# An antibody Fv against a FeoA-like domain

The target is a ferrous iron transporter FeoA-like domain-containing protein from Bacillota.

Target sequence: MALTKLGPGKNCRIKKINAGMMATKRLYEMGLNTGSKIKVVKNDIGPVIVSIYGNKIALGRGLAEKIIVVN

Starting Fv, with heavy (HC) and light (LC) chains each numbered sequentially: VH: EVQLVESGGGLVQPGGSLRLSCAASGFTLSSYYMNWVRQAPGKGLEWVGQISTEIDDDTTHYAESVKGRFTISRDDSKNSLYLQMNSLKTEDTAVYYCARRADYDEERRDYWGQGTTVTVSS VL: DIVMTQTPLSLSVTPGQPASISCKSSQSLNVVIGELGLNWVLQKPGQSPQRLIYETSNRDSGVPDRFSGSGSGTDFTLKISRVEAEDVGVYYCMQSYSLWTFGQGTKLEIK

Here is the predicted structure of the unmutated complex.
């Protein structure tokens, strides 16, 4: 399912990133790659906020909907 | 080639209603965040509202100045975006633009229509 | 609820001279991956708006290199190294981190 479908407080694992090369590289630099465990902190108006290793990362919704997760 | 063409502007009395259209070509509207922006005569640009993508459940957001009076919708079969404006006020007089939010990854250019003029006057 | 404040609101510049426009946000703008961040938009007389700069400093295709953007946090700047006649119009800063918000605009004229 797209990351934008997952509510606050839910844990998930990144299955696939359907973004282009530049967006995917930037996600990798932040530690967001296939297999990463993340928690959705906020998913309401504006960016989707996730937590990885206790660090919060804000994702634009257009990019977040290209991140496919399993939970 | 991406094109956005607004229509439906005109003269309307205060308290009246008007529906603006934005016809899109060269892309699928439901795959992009779409915005309405307006500009009153002699004034700056003012964001009016946004509709999200089909994947994001067509979520809408509005500026406080229009919330409760304006509604954004999309007709995917016509690839068209709409702005329904109710309870119009003289301060709603403006040129109204539809604009496509840039895709961060593949195509970063935004696109704007030519605008359509709404005049709210007695 | 982010307010963008531009200064100056009007500029009159001799051709070939530099111009500088400041934009200040009411809140520190956090980095949002996958948003185009702080943008600069030009509206030439009688035309629709067109974006010049995205993500603070990246020029759109076809924008001359005499235009440059910089800044971080709450303070952002658009510079034109040598103003030309075709540069006349109204310049807006715009944040796209959370929905859209425009500054008031800066009218650039040639003296």
């Amino acid at each position: 399912m797209a990351l934008t479908k997952l509510g606050p407080g839910k844990n998930c694992r990144i299955k696939k990133i359907n973004a282009g090369m530049m967006a995917t590289k930037r996600l990798y630099e932040m530690g967001l790659n296939t297999g990463s465990k993340i928690k959705v902190v906020k998913n309401d108006i504006g960016p989707v906020i996730v937590s990885i290793y206790g660090n919060k990362i804000a994702l634009g919704r257009g990019l977040a909907e290209k991140i496919i997760v399993v939970n | 080639e991406v094109q956005l063409v607004e229509s439906g502007g005109g003269l309307v009395q205060p308290g009246g209603s008007l529906r603006l259209s934005c016809a899109a070509s060269g892309f699928t509207l439901s795959s992009y965040y779409m915005n309405w922006v307006r500009q009153a005569p002699g004034k700056g640009l003012e964001w009016v509202g946004q509709i999200s993508t089909e994947i994001d459940d067509d979520t809408t957001h509005y500026a406080e100045s229009v919330k409760g009076r304006f509604t954004i919708s999309r007709d995917d079969s016509k690839n068209s975006l709409y702005l329904q404006m109710n309870s119009l006020k003289t301060e709603d007089t403006a040129v109204y633009y539809c604009a496509r939010r840039a895709d961060y990854d593949e195509e970063r250019r935004d696109y704007w229509g030519q605008g359509t003029t709404v005049t709210v006057s007695s | 609820d982010i307010v963008m404040t531009q200064t100056p609101l009007s500029l009159s510049v001799t051709p070939g001279q530099p111009a500088s426009i400041s934009c200040k946000s009411s809140q520190s703008l956090n980095v949002v991956i996958g948003e185009l961040g702080l943008n600069w938009v030009l509206q030439k007389p009688g035309q629709s708006p067109q974006r010049l700069i995205y993500e603070t400093s990246n020029r759109d295709s076809g924008v001359p290199d005499r235009f440059s953007g910089s800044g971080s946090g709450t303070d952002f700047t658009l510079k034109i190294s040598r103003v030309e006649a075709e540069d006349v119009g109204v310049y807006y800063c715009m944040q796209s981190y959370s929905l859209w918000t425009f500054g008031q605009g800066t009218k650039l004229e040639i003296k």

Every structure and binding outcome here is predicted, and none is measured.

## The light-chain loops and CDR-H2

The first design, LC Ser98Glu, is predicted to preserve affinity, so the starting Fv remains the reference, the best design so far. In CDR-L3, Ser98 only grazes target Gly46, whereas the longer glutamate lies against both Ile45 and Gly46 of that loop. The added contact brings no evident benefit in this background.

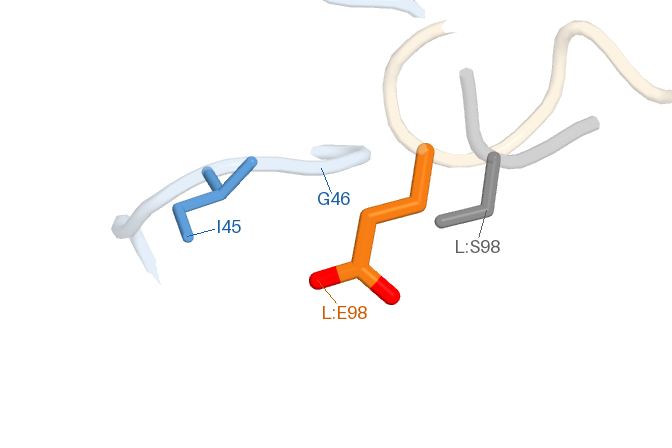
LC Ser98Glu beside target Ile45 and Gly46, with the old side chain in gray, the new one in orange and target residues in blue. Throughout, dashed lines are the polar contacts of just the one model drawn; the text counts only contacts that most of the models share.

The modelled affinity of HC Thr53Lys with LC Ile33Ser comes out behind the reference. HC Thr53, in CDR-H2, rests against target Glu65 and hydrogen-bonds to it. LC Ile33, in CDR-L1, nestles among target Arg26, Met30, Leu59 and Leu63, while its backbone pairs with those of Ala58 and Gly60. The variant cannot be placed reliably on the target, so its contacts are unknown. Serine would probably leave this largely nonpolar site underfilled, and lysine may be too long for the threonine's place, but the two effects cannot be separated.

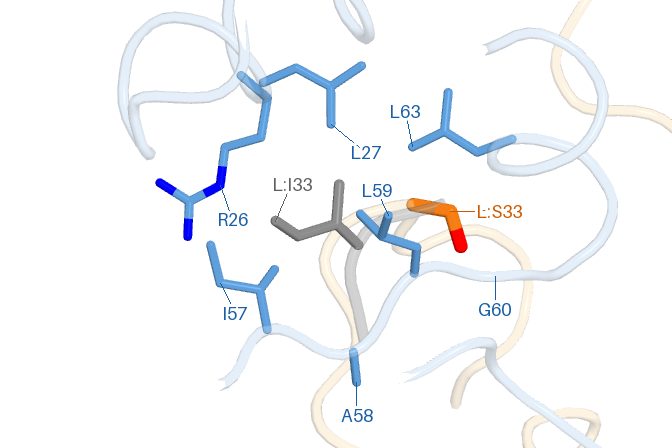
LC Ile33Ser with target Arg26, Leu27, Ile57 through Gly60, and Leu63.

Predicted affinity for HC Ile55Ser stays about the same, and the change is not kept. This CDR-H2 residue hydrogen-bonds to target Lys5 through its backbone with either side chain. Serine replaces packing against target Glu65 with a hydrogen bond, and HC Tyr33 gains a bond to the same glutamate. The exchange seems roughly even, perhaps because polar groups must give up water to bond with each other.

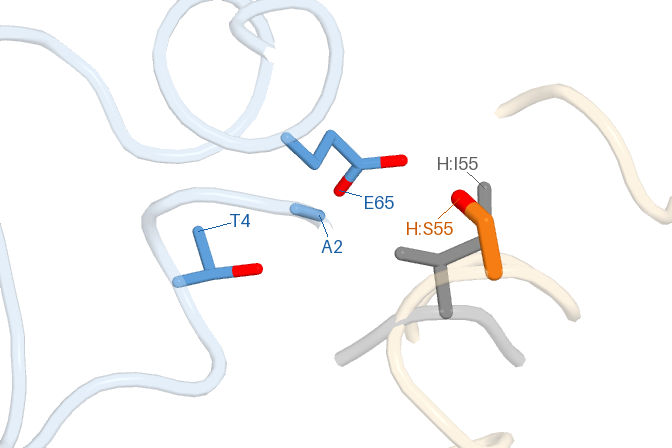
HC Ile55Ser near target Ala2, Thr4 and Glu65.

Variant LC Ile33Trp is computed to lower affinity. No trustworthy arrangement of the complex emerges to show what replaces the isoleucine's packing and backbone bonds. Nonpolar character alone appears insufficient here: the broad indole may not fit between the target's helices and strand while letting the backbones pair.

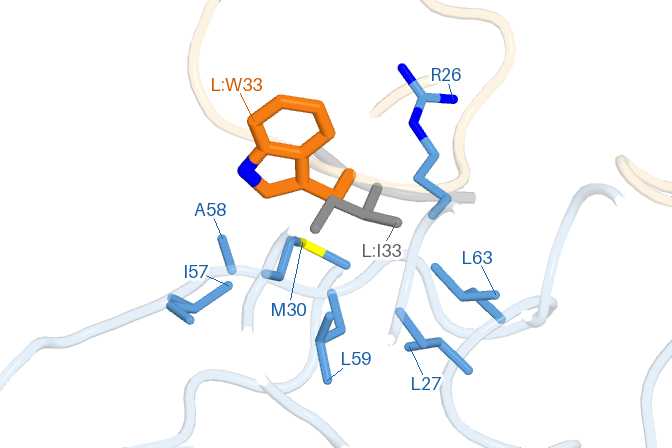
LC Ile33Trp among target Arg26, Leu27, Met30, Ile57 through Leu59, and Leu63.

Set against the reference, HC Asp57Met with HC Tyr104Asn falls behind in expected affinity. In CDR-H2, Asp57 forms a salt bridge with target Lys5. In CDR-H3, Tyr104 leans on target Ala23 and hydrogen-bonds to Arg26. Methionine lacks the charge and asparagine lacks the ring's reach, so either could be responsible. The variant's position on the target is too uncertain to say more.

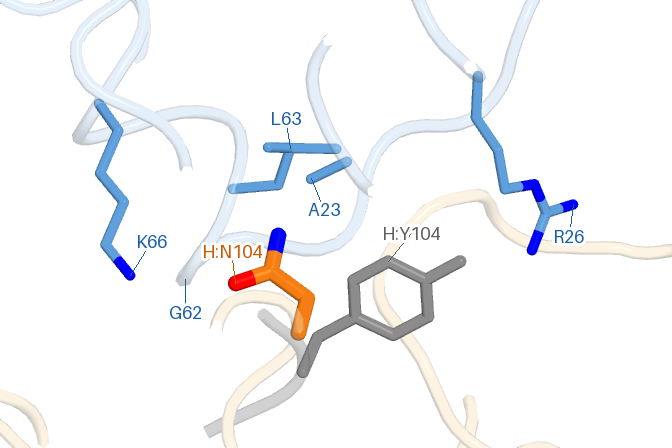
HC Tyr104Asn with target Ala23, Arg26, Gly62, Leu63 and Lys66.

Predicted affinity for HC Ile55Leu is essentially unchanged, and the starting Fv is still the reference. Leucine retains the backbone bond to target Lys5 but gives up the packing against Glu65. Isoleucine, serine and leucine fare alike, which suggests that the side chain matters little at this position.

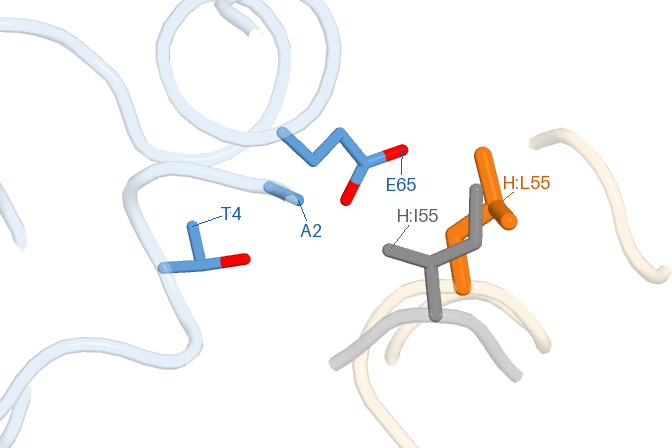
HC Ile55Leu near target Ala2, Thr4 and Glu65.

The design combining LC Asn30Val and LC Leu36Gly is predicted to enhance affinity greatly and becomes the reference, carrying both changes forward. Neither original CDR-L1 residue has a lasting contact with the target. Afterward, LC Val30 only brushes target Ala58, and LC Gly36 still makes no steady contact.

The larger differences lie in the heavy chain. HC Tyr33 now presses against target Glu65 and hydrogen-bonds to it, and HC Tyr104 reaches target Leu63. HC Asp105 loses its packing against target Gly20 and Ala23, along with its bond to the Ala23 backbone. Since glycine permits backbone angles that other residues resist, the pair may reshape the loop around LC Ile33 and let the Fv settle differently. That is an inference, and neither change can be credited alone.

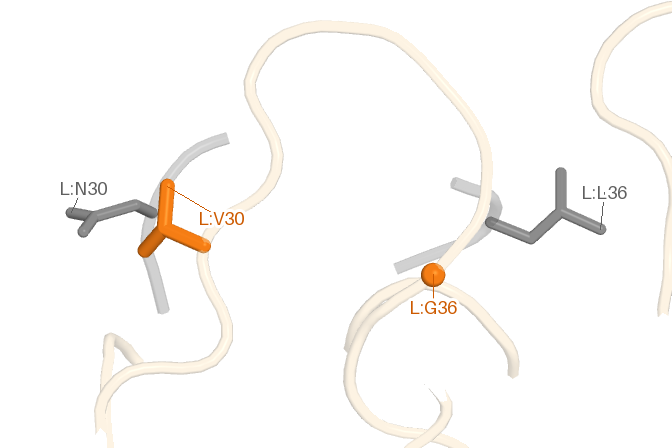
LC Asn30Val and LC Leu36Gly, with no target residue near enough to be drawn.

## Target Lys5, Glu65 and the Ile45 loop

The computed affinity of HC Asp57Trp comes out behind the new reference. Tryptophan lies against target Lys5, but the aspartate's salt bridge is gone. With this position changed alone, the result suggests that pairing with the lysine's charge is worth more than covering its side chain. The earlier design containing methionine here is consistent with that reading.

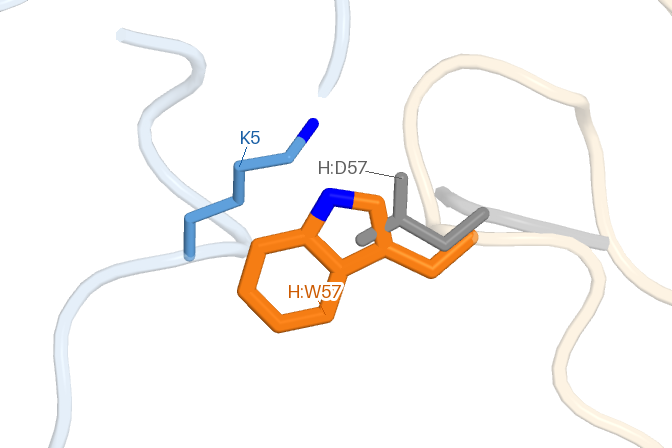
HC Asp57Trp beside target Lys5.

Predicted affinity for LC Ser98Glu, now made alongside the altered CDR-L1, goes up, and this design becomes the reference. Serine skims target Ile45 and Gly46, while glutamate sits firmly against both and forms no salt bridge. These are the same contacts that brought no gain in the starting Fv, so they do not fully explain the result. The value of a change can depend on the rest of the binder.

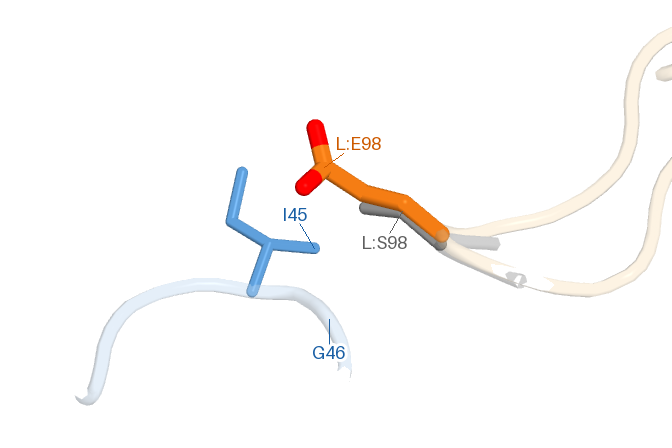
LC Ser98Glu with target Ile45 and Gly46.

HC Arg101Tyr with LC Glu98Leu is modelled as strongly affinity-lowering. In CDR-H3, Arg101 lightly touches target Gly62, and tyrosine finds no steady partner. LC Leu98 keeps contact with target Ile45 but loses Gly46. Elsewhere, HC Asp105 loses its salt bridge to target Lys66 and its contact with Ala19, and HC Tyr33 no longer rests on target Glu65. New packing appears between HC Tyr33 and target Arg61, HC Arg108 and target Met22, and LC Val32 and target Pro47, but apparently does not compensate. Each change removes a charge, and their shares of the loss are unknown.

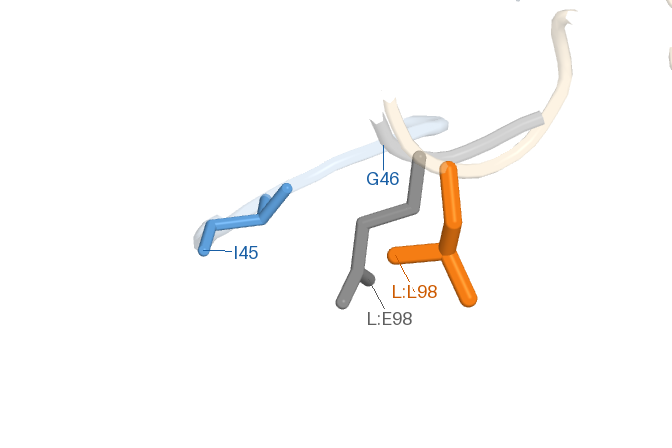
LC Glu98Leu beside target Ile45 and Gly46.

The expected affinity of HC Thr53Asn trails the reference. Asparagine still hydrogen-bonds to target Glu65 but lacks the threonine's packing, and HC Tyr33 loses both its bond and its packing with that glutamate. LC Glu98 also comes close to the like-charged target Asp44. A hydrogen bond alone seems insufficient at HC position 53, where the compact, branched threonine may help organize the contacts around target Glu65.

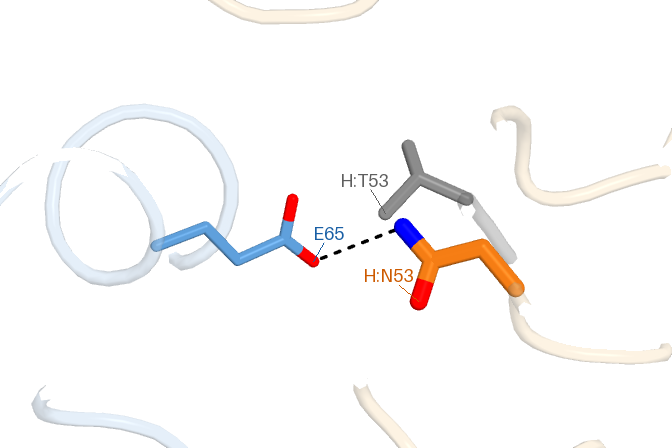
HC Thr53Asn beside target Glu65.

Predicted affinity for LC Glu98Ile drops sharply. Like leucine, isoleucine contacts target Ile45 and misses Gly46. LC Glu35 also loses a hydrogen bond to the backbone of target Leu63, while HC Tyr33 gains contact with target Arg61. Here a single replacement of the glutamate is enough for a large predicted loss. The site plausibly prefers a flexible side chain with a polar tip, able to span both loop residues, to a branched hydrocarbon.

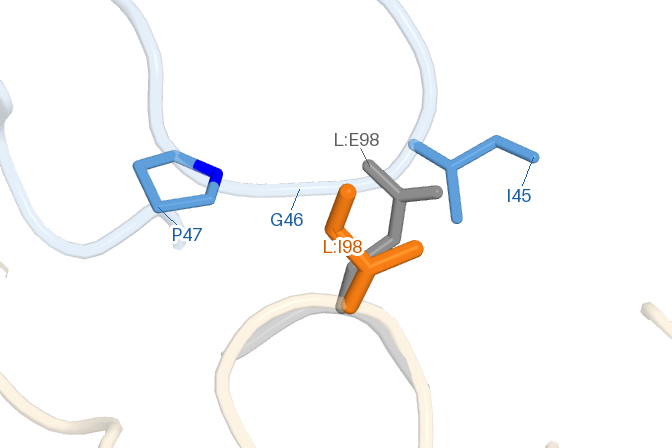
LC Glu98Ile with target Ile45, Gly46 and Pro47.

## Target Pro47 and the binder's CDR-H3

Variant LC Tyr97Trp is computed to lower affinity greatly. Both side chains at this CDR-L3 position lie against target Pro47, so the contacts do not explain the difference. Aromatic rings often pair well with proline, but the larger indole may fit the surrounding space less well.

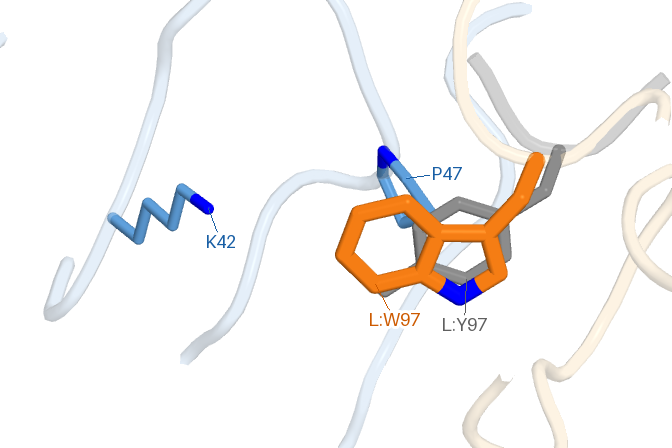
LC Tyr97Trp near target Lys42 and Pro47.

The modelled affinity of HC Glu107Asp comes out ahead, making this design the reference. The change keeps the negative charge and shortens a CDR-H3 side chain by one methylene. Neither residue holds a contact with the target, and the only difference elsewhere is the loss of the bond from LC Glu35 to the backbone of target Leu63. Contacts therefore do not account for the gain, though an effect on loop shape is possible. The same bond disappears with LC Glu98Ile, so its loss is a poor guide to outcome.

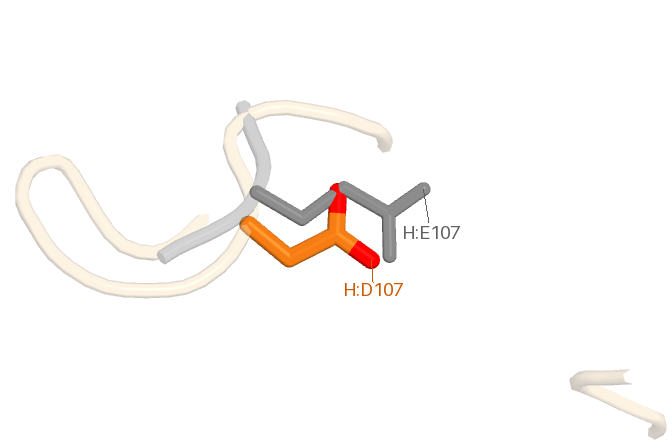
HC Glu107Asp, with no target residue near enough to be drawn.

Predicted affinity for LC Tyr97Met goes down, and the reference keeps its tyrosine. Methionine also touches target Pro47, again leaving no explanation in the contacts. With both a larger ring and a flexible chain faring worse, the particular shape of tyrosine, or its hydroxyl, may be what suits this site.

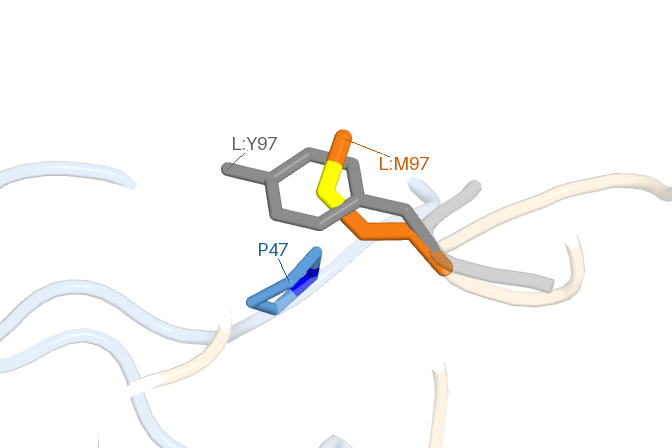
LC Tyr97Met beside target Pro47.

## The interface as a whole

The best design carries LC Asn30Val, LC Leu36Gly, LC Ser98Glu and HC Glu107Asp. Its predicted affinity is far above that of the starting Fv, and its interface is modelled with confidence.

Final sequence: VH: EVQLVESGGGLVQPGGSLRLSCAASGFTLSSYYMNWVRQAPGKGLEWVGQISTEIDDDTTHYAESVKGRFTISRDDSKNSLYLQMNSLKTEDTAVYYCARRADYDEDRRDYWGQGTTVTVSS VL: DIVMTQTPLSLSVTPGQPASISCKSSQSLVVVIGEGGLNWVLQKPGQSPQRLIYETSNRDSGVPDRFSGSGSGTDFTLKISRVEAEDVGVYYCMQSYELWTFGQGTKLEIK

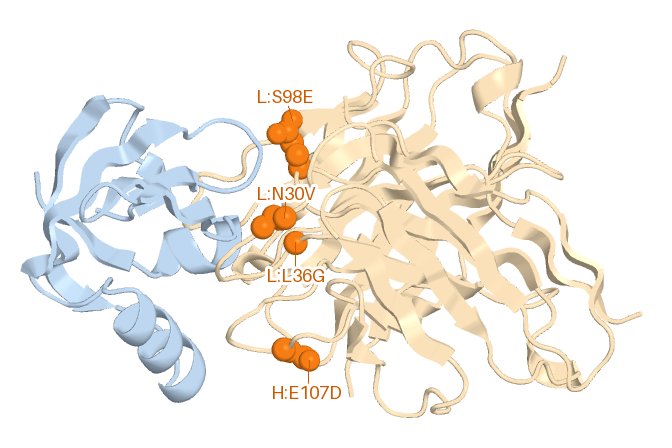
The final complex, with the target in pale blue, the binder in pale orange and the side chains that differ from the start as orange spheres.

The predictions favor a binder that pairs its backbone with target Ala58 and Gly60 and fills the adjacent nonpolar site with a medium-sized aliphatic side chain. LC Ile33 does both, sitting among target Arg26, Leu27, Met30, Leu59 and Leu63, with LC Val32 and LC Glu35 extending the contact on either side. Nearby, HC Tyr104 covers target Met22, Ala23 and Leu63. Along the target loop from Ile45 to Pro47, the favored residues are tyrosine at LC 97 and glutamate at LC 98.

The target's positive charges are met by acids: HC Asp57 pairs with Lys5, HC Asp56 with Arg61, and HC Asp103 and Asp105 with Lys66, although only the first pairing is tested alone. Target Glu65 is best served by packing and hydrogen bonding together, from HC Thr53 and HC Tyr33, while HC 55 tolerates varied side chains. Positions with little direct contact also count, with valine at LC 30 and glycine at LC 36 favored as a pair, and aspartate at HC 107.

The predictions argue against tryptophan at LC 33, LC 97 or HC 57, methionine at LC 97, branched hydrocarbons at LC 98 and asparagine at HC 53. On this target, they reward fit and matched charge more than added nonpolar bulk.